Side-chain swaps in a minibinder against a fungal SET domain protein

The starting design is a 90-residue helical minibinder that lays its first helix across a SET domain-containing protein from Agaricomycetes. All structures and binding outcomes here are computed predictions, with no measurements behind them.

Target sequence: MSGSRSTNSRSLRTDKHTNSLLPIPSSSRNRRVPSRWPRDVTFLAALQYSPSIPHDVLALLRGTGSTRSSATANAGSRANVTSPTPVAIRLIDSPSHPAHGQMGLFANKKIPPHTHIIDYLGEVHTDDRPKSNYDLSLYRSQDGLINVGIDASCMGNEARFVNDYRGIKAKPNAMFKDSTISSQGELGMAVWSGCQAISKGEEILVSYGKSWWNARH

Starting design: MSIEDIRMKFLFKNAVIWLLDEAEWILDSTKFKINKAKEIIKALKESGSKNAKKLEKIAKKWLKILKKSLKEGKPYEKEYKEIIKEIDKV

Co-folded model of the target and the binder:
Amino acid sequence: MSGSRSTNSRSLRTDKHTNSLLPIPSSSRNRRVPSRWPRDVTFLAALQYSPSIPHDVLALLRGTGSTRSSATANAGSRANVTSPTPVAIRLIDSPSHPAHGQMGLFANKKIPPHTHIIDYLGEVHTDDRPKSNYDLSLYRSQDGLINVGIDASCMGNEARFVNDYRGIKAKPNAMFKDSTISSQGELGMAVWSGCQAISKGEEILVSYGKSWWNARH
Amino acid sequence: MSIEDIRMKFLFKNAVIWLLDEAEWILDSTKFKINKAKEIIKALKESGSKNAKKLEKIAKKWLKILKKSLKEGKPYEKEYKEIIKEIDKV
Repeated sequence: MSGSRSTNSRSLRTDKHTNSLLPIPSSSRNRRVPSRWPRDVTFLAALQYSPSIPHDVLALLRGTGSTRSSATANAGSRANVTSPTPVAIRLIDSPSHPAHGQMGLFANKKIPPHTHIIDYLGEVHTDDRPKSNYDLSLYRSQDGLINVGIDASCMGNEARFVNDYRGIKAKPNAMFKDSTISSQGELGMAVWSGCQAISKGEEILVSYGKSWWNARH
Repeated sequence: MSIEDIRMKFLFKNAVIWLLDEAEWILDSTKFKINKAKEIIKALKESGSKNAKKLEKIAKKWLKILKKSLKEGKPYEKEYKEIIKEIDKV
């Protein structure tokens, strides 16, 4: 029986089968799937826009700046920058934690105060998602007729595992807020550290009531 | 309003609300709040539209409130709420 040549005698960097995360040159769209990622959720490197979003709403969400789109389409842009997120997902094994048996979001290095941690990625949509536990409000028009969410129930990134602080700590150490303040950038939501640094290994905790509730009203 | 104006109005209002929610804890972070207001003013100047100029005027008023808050050590929560009302009128 031929020993069937493995696809190529590769370096030891690829010999850990159970860990599909390999060090790769940074390319923002080619981030490796984190360890312990759920099999029923697609990992995203960017927001995915529902095809049903009206064209004028899509224009509002993505902004008017074509420079970012041109840079993304240009293979020679900043694609070679290594920029791993400062977070890891981990199983919550403390019985007193409200999310016991589920995953949480943890700092994998010290995070300074008032610092962008990670974007909240998912499916951008305008329909009602009342059954989703992962639908974060992105935009609501002043007249209430346009409601846009980022639903991370079927696709997203590590940010979908961030837990609420209640029952764990006296107050949150992070918050959801807009990822950009540019008239031209893509609208987005992100997790940001609050007034205090977050230590390496510390769980990142938000108040879903404040950020979630305010954006939906 | 243009799409750019709608976006900047939304983002500016969110920033004021977020920093109001932190007002009671953050006199020692008032430099951060001042820098955030300067970021917003810069973005509104880059837009340059008629509505962005109205919002810029409001953002400069907000910056003055933040600088006064730093000097006097007071949170000025009522003034934040008035800024939100002014944004909504644009």

On the binder's first helix, Ile3 and Ile6 rest against target Leu60, Arg7 hydrogen-bonds to the target's backbone, and Phe10, Leu11, Asn14 and Trp18 meet strand residues, including target Tyr139, Lys177 and Asp178. The second helix reaches target His114 and Ile181. Each round swaps binder residues in the working design, the best variant so far.

Problem 1. Phe10, in the first helix, lies against target Tyr139. Does Phe10His compromise predicted binding?

Solution. No, predicted binding is intact but no better, so the swap is not kept. Histidine still meets Tyr139 and hydrogen-bonds to the backbone of target Leu138, while binder Glu4 loses its hydrogen bond to target Thr64. Gain and loss may cancel.

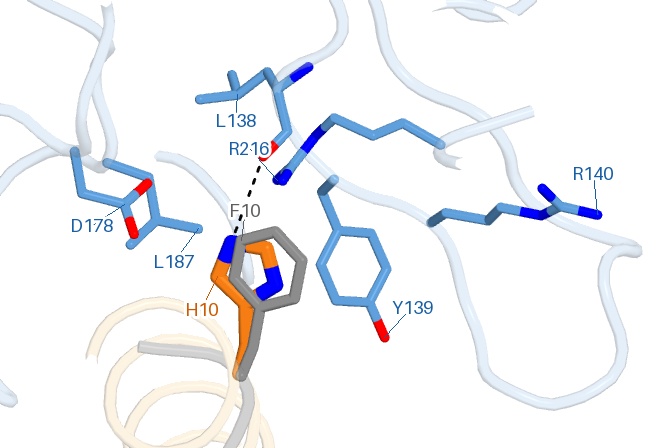
Phe10His, with the old side chain gray, the new one orange, and target residues including Leu138 and Tyr139 blue. The close-ups each come from a single predicted structure, whose polar contacts are dashed; a bond that most other predictions lack is treated as absent in the text.

Problem 2. Ile3, early in the first helix, touches target Ala59 and Leu60. Does Ile3Leu represent an improvement in modelled binding?

Solution. No, it ranks about the same, and Ile3 stays. Leucine meets the same residues, suggesting that either hydrophobic shape fits.

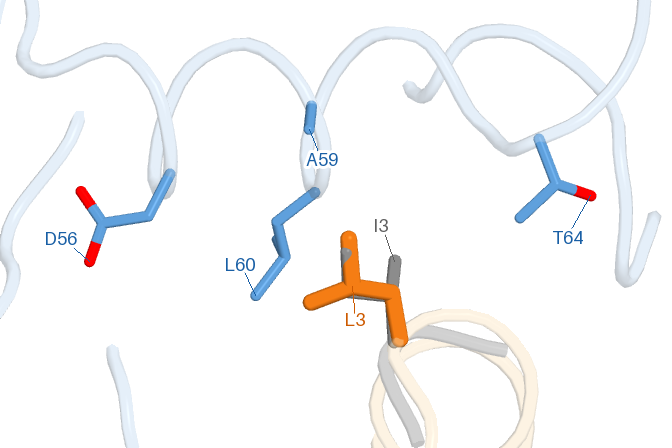
Ile3Leu beside target Ala59 and Leu60.

Problem 3. Leu11 in the first helix contacts target Asp178 and Leu187, and Ile40 in the second contacts target Ile181. Determine whether predicted binding rises after Leu11Ala/Ile40Val.

Solution. No, it is predicted to fall, and the pair is dropped. The binder cannot be placed reliably. Both swaps shorten hydrophobic side chains and may leave gaps, but their effects cannot be separated.

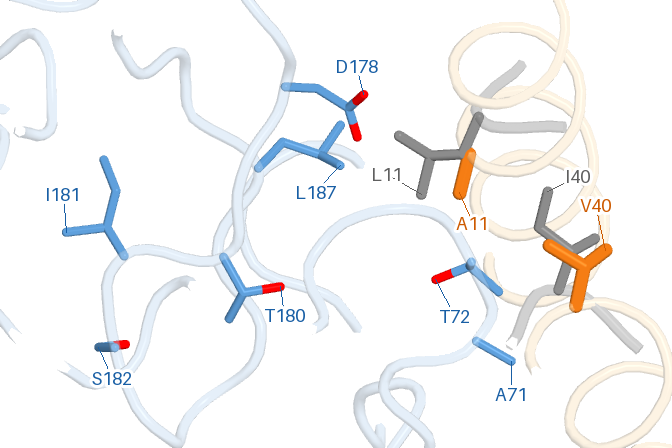
Leu11Ala/Ile40Val with target Asp178, Ile181 and Leu187.

Problem 4. Ile26, in the loop after the first helix, leans on target Cys195. Is Ile26Ser expected to bind more strongly than the working design, or more weakly?

Solution. Far more strongly, by prediction, and it becomes the working design. Serine only grazes Cys195, while binder Glu24 gains a salt bridge to target Lys171. A small polar residue may let the loop settle where those charges can pair.

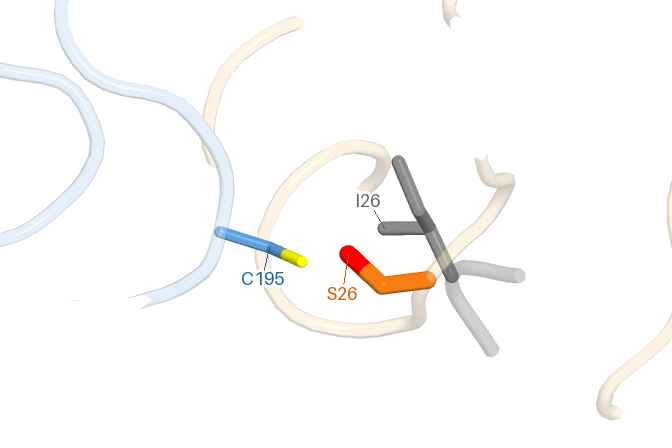
Ile26Ser near target Cys195.

Problem 5. Trp18, late in the first helix, now touches target Lys177 and Trp212. Is computed binding preserved, improved or reduced following Trp18Tyr?

Solution. Computed binding is improved, and the swap is carried forward. Tyrosine keeps those contacts, adds target Met175, and hydrogen-bonds to both the backbone and side chain of target Asp178. Its ring and hydroxyl seem to suit this partly polar patch.

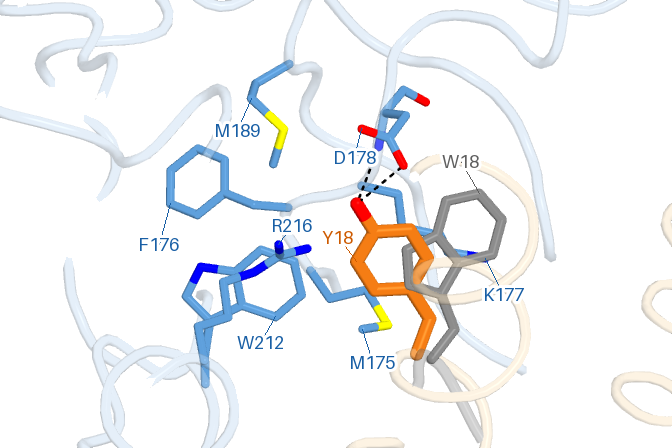
Trp18Tyr among target Met175, Lys177, Asp178 and Trp212.

Problem 6. Asn14 in the first helix hydrogen-bonds to target Asp178, and loop residue Glu22 brushes target Met175. Tell me if Asn14Tyr/Glu22Trp compromises predicted binding.

Solution. Yes, predicted binding is severely compromised, and neither swap is kept. No dependable bound arrangement emerges. Added bulk or loss of the asparagine's hydrogen bond could be responsible.

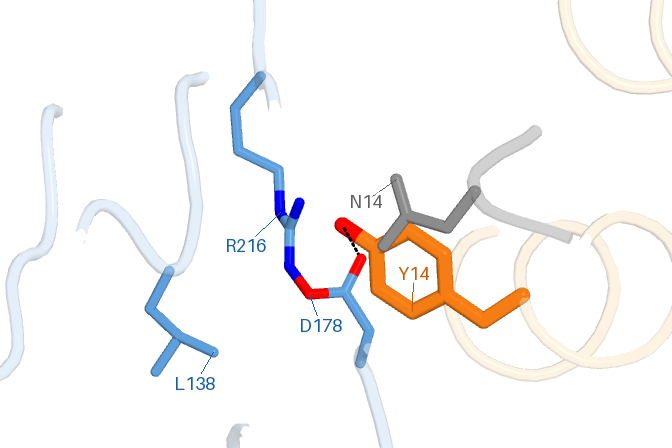
Asn14Tyr with target Leu138, Asp178 and Arg216.

Problem 7. In the working design, first-helix Glu4 hydrogen-bonds to target Thr64, and second-helix Lys36 just reaches target Ile181. Is Glu4Thr/Lys36Tyr an improvement in modelled binding?

Solution. No, it is a modelled regression and is set aside. Tyr36 settles against Ile181, but Thr4 loses Thr64 and only skims target Ser183. Binder Arg7 and Ala23 also lose packing against target Leu60 and Pro172, respectively. These losses may outweigh the gain.

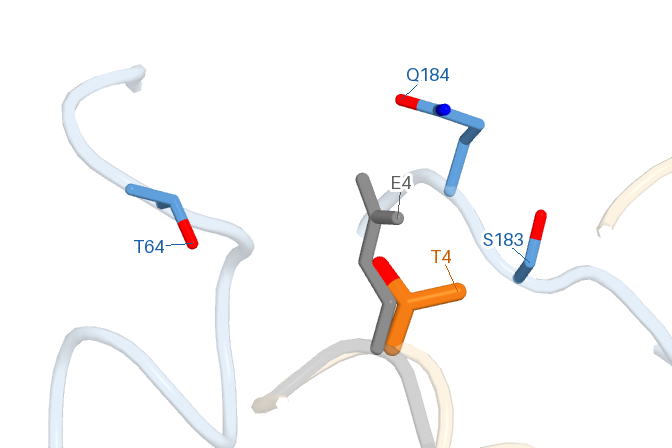
Glu4Thr near target Thr64, Ser183 and Gln184.

Problem 8. Ile6, in the first helix, sits against target Tyr139. Determine whether computed binding rises after Ile6Trp.

Solution. No, computed binding falls steeply, so Ile6 remains. Tryptophan meets target Leu60 and Ile146, and the binder shifts. Despite new contacts elsewhere, Leu11 loses its packing and Asn14 its hydrogen bond with target Asp178. The large ring probably does not fit the original arrangement.

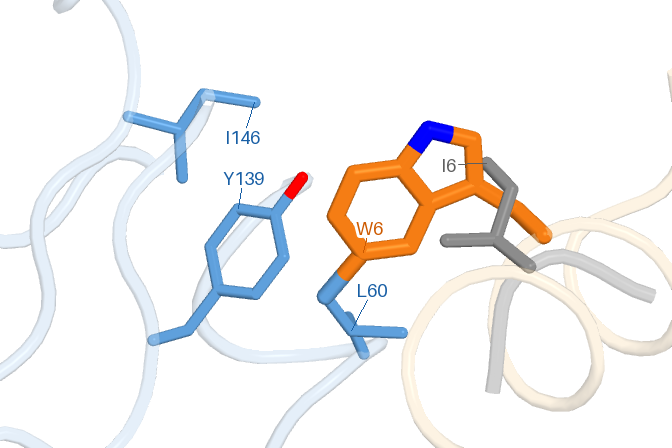
Ile6Trp with target Leu60, Tyr139 and Ile146.

Problem 9. Tyr18 lies along target Met175 and Lys177 and hydrogen-bonds to Asp178. Which better describes Tyr18His, a stronger predicted binder than the working design or a weaker one?

Solution. A much weaker predicted binder, so Tyr18 stays. The binder moves, His18 meets target Leu138 and Met189 instead, and binder Lys9 loses its hydrogen bond to target Gln142. Histidine may be too short to reproduce tyrosine's bonds.

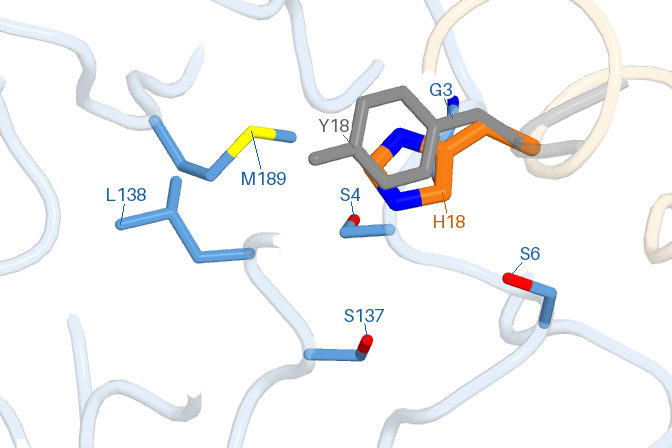
Tyr18His near target Leu138 and Met189, with the old binder laid onto the new pose.

Problem 10. Phe10 still rests on target Tyr139, in a binder now carrying Ser26 and Tyr18. Is modelled binding preserved, improved or reduced following Phe10His?

Solution. Modelled binding is greatly reduced, and the swap is not kept. His10 again bonds to the backbone of target Leu138, while binder Ala23 leaves target Pro172. The contacts do not explain so large a drop, but the contrast with round 1 suggests that context matters.

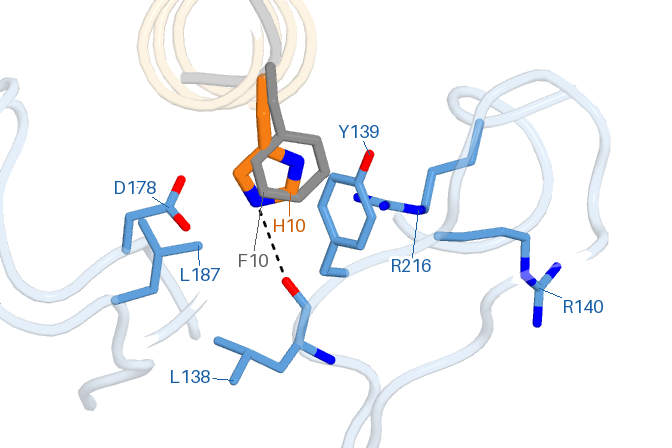
Phe10His beside target Leu138, Tyr139 and Leu187.

Problem 11. Phe10 touches target Tyr139, whereas Ser47 in the second helix has no lasting target contact. Tell me if Phe10His/Ser47Ile compromises predicted binding.

Solution. It doesn't; it strengthens predicted binding, and both swaps join the working design. His10 bonds as before, Ile47 rests on target Ser183, and binder Glu22 gains a salt bridge to target Lys177. Only Ser47Ile separates this variant from round 10, so it earns credit in this background, perhaps by supporting the target loop around Ser183.

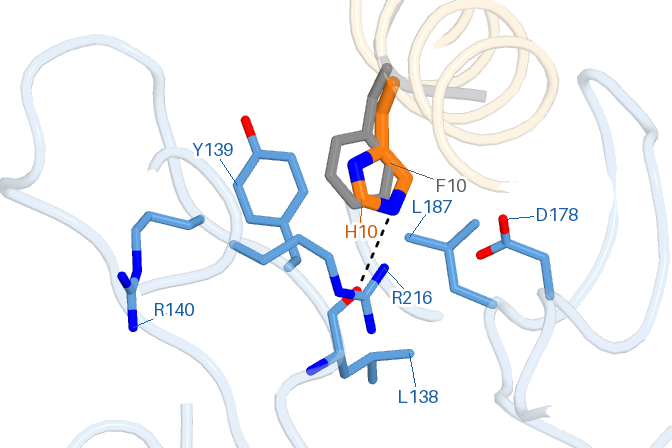
Phe10His with target Leu138, Tyr139 and Asp178.

Problem 12. In the first helix, Met8 contacts target Ser182 and Ser183, and Asn14 hydrogen-bonds to target Asp178. Does Met8Ser/Asn14Arg improve computed binding?

Solution. No, it is a large computed regression and is discarded. Arg14 forms a salt bridge with Asp178, but Ser8 scarcely reaches Ser183, and binder Ile47 loses that contact. Lost packing or arginine's bulk may cost more than the charge pair returns.

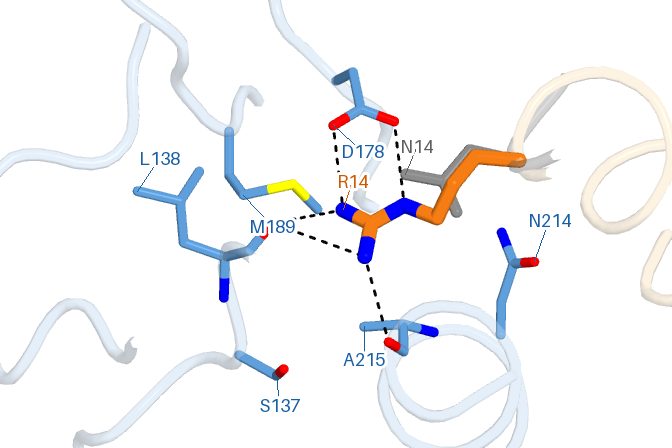
Asn14Arg among target Leu138, Asp178 and Met189.

Problem 13. His10 hydrogen-bonds to the backbone of target Leu138, and Tyr18 to target Asp178. Determine whether predicted binding rises after His10Phe/Tyr18Trp.

Solution. No, it is predicted to fall, and the working design stands. Phe10 touches target Met1 and Tyr139, and Trp18 touches target Met175 and Lys177, but both positions lose their hydrogen bonds. This agrees with round 5, although neither swap is isolated here.

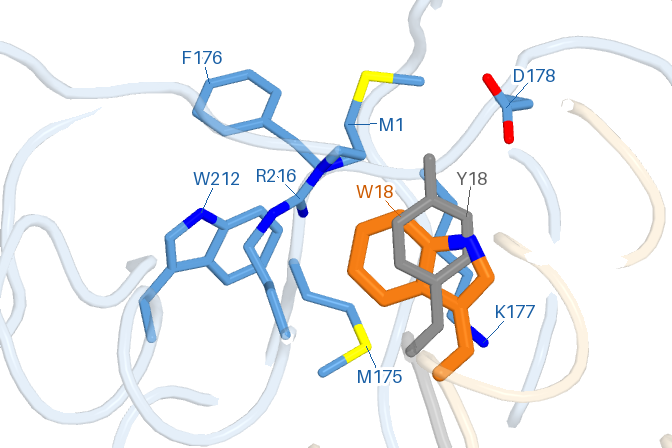
Tyr18Trp beside target Met175, Lys177 and Asp178.

Problem 14. Leu20, near the end of the first helix, makes no consistent target contact. Is Leu20Lys a stronger or weaker modelled binder than the working design?

Solution. A far weaker one as modelled, so Leu20 remains. Lysine makes no regular target contact either, and binder Ala23 loses target Pro172. Direct contacts explain little here; leucine may support the binder's own fold in a way a charged residue cannot.

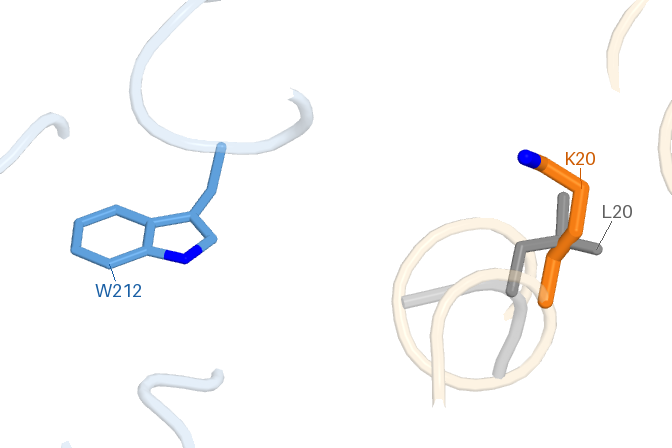
Leu20Lys with target Trp212.

Problem 15. First-helix Ile17 grazes target Trp212 and Arg216, and second-helix Lys33 sits near the like charge of target Lys177. Is predicted binding preserved, improved or reduced following Ile17Thr/Lys33Tyr?

Solution. Predicted binding is improved, and both swaps are kept. Thr17 has no stable target contact, while Tyr33 hydrogen-bonds to Lys177. Binder Ser29 gains a hydrogen bond to target His114, and binder Phe32 meets target Trp192. Replacing repulsion with a hydrogen bond is a plausible reason, though neither swap is tested alone.

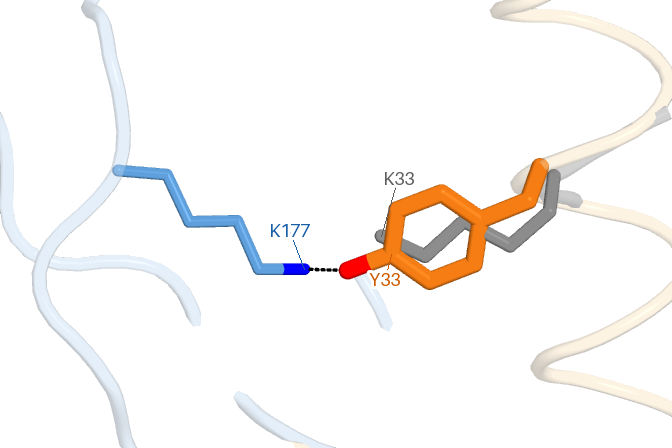
Lys33Tyr beside target Lys177.

Problem 16. Glu4 now rests on target Ser183, and Lys36 on target Ile181. Tell me if Glu4Tyr/Lys36Leu compromises computed binding.

Solution. No, computed binding is about the same, and the working design is unchanged. Tyr4 touches target Thr64, Ser183 and Gln184. Leu36 keeps the Ile181 contact, but binder Ile40 loses it, which may offset any gain.

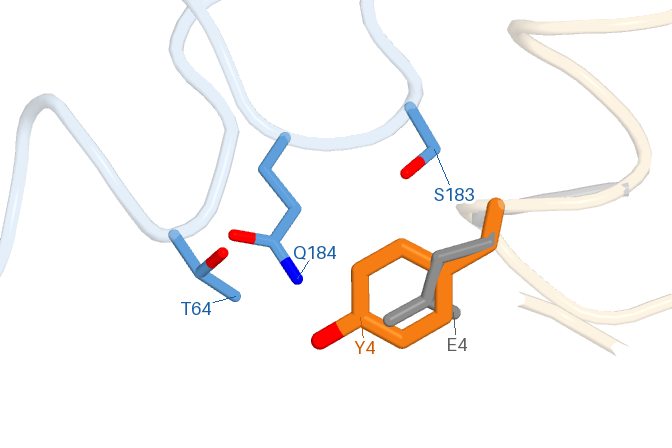
Glu4Tyr among target Thr64, Ser183 and Gln184.

The best design overall comes from round 15. It carries Phe10His/Ile17Thr/Trp18Tyr/Ile26Ser/Lys33Tyr/Ser47Ile, has a confidently modelled interface, and is predicted to bind far better than the start.

Final design: MSIEDIRMKHLFKNAVTYLLDEAEWSLDSTKFYINKAKEIIKALKEIGSKNAKKLEKIAKKWLKILKKSLKEGKPYEKEYKEIIKEIDKV

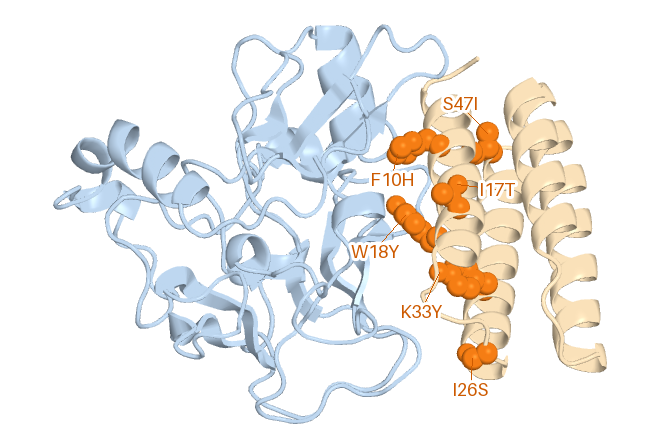
The final complex, with the target pale blue, the binder pale orange, and side chains that differ from the start as orange spheres.

The predictions favor a first helix that combines close packing with hydrogen bonds. Near target Leu60, binder position 3 accepts isoleucine or leucine, position 6 prefers isoleucine to tryptophan, and Arg7, never varied, bonds to the target's backbone. Around target Asp178, the favored set is Leu11, Asn14 and Tyr18, with the clearest evidence for tyrosine. His10 is favored only in company with Ile47.

Beyond that helix, the predictions favor a small polar serine at 26, with Glu22 and Glu24 pairing with target Lys177 and Lys171. The best design also offers Lys177 a neutral hydrogen-bonding partner in Tyr33, and lines the target loop from Ile181 to Ser183 with Met8, Lys36, Ile40 and Ile47.

The predictions argue against tryptophan at 6, histidine at 18 and lysine at 20, even though position 20 lies off the interface. Paired swaps add more tentative warnings against shrinking residues 8, 11 and 40 or enlarging residue 14, even when that creates a salt bridge.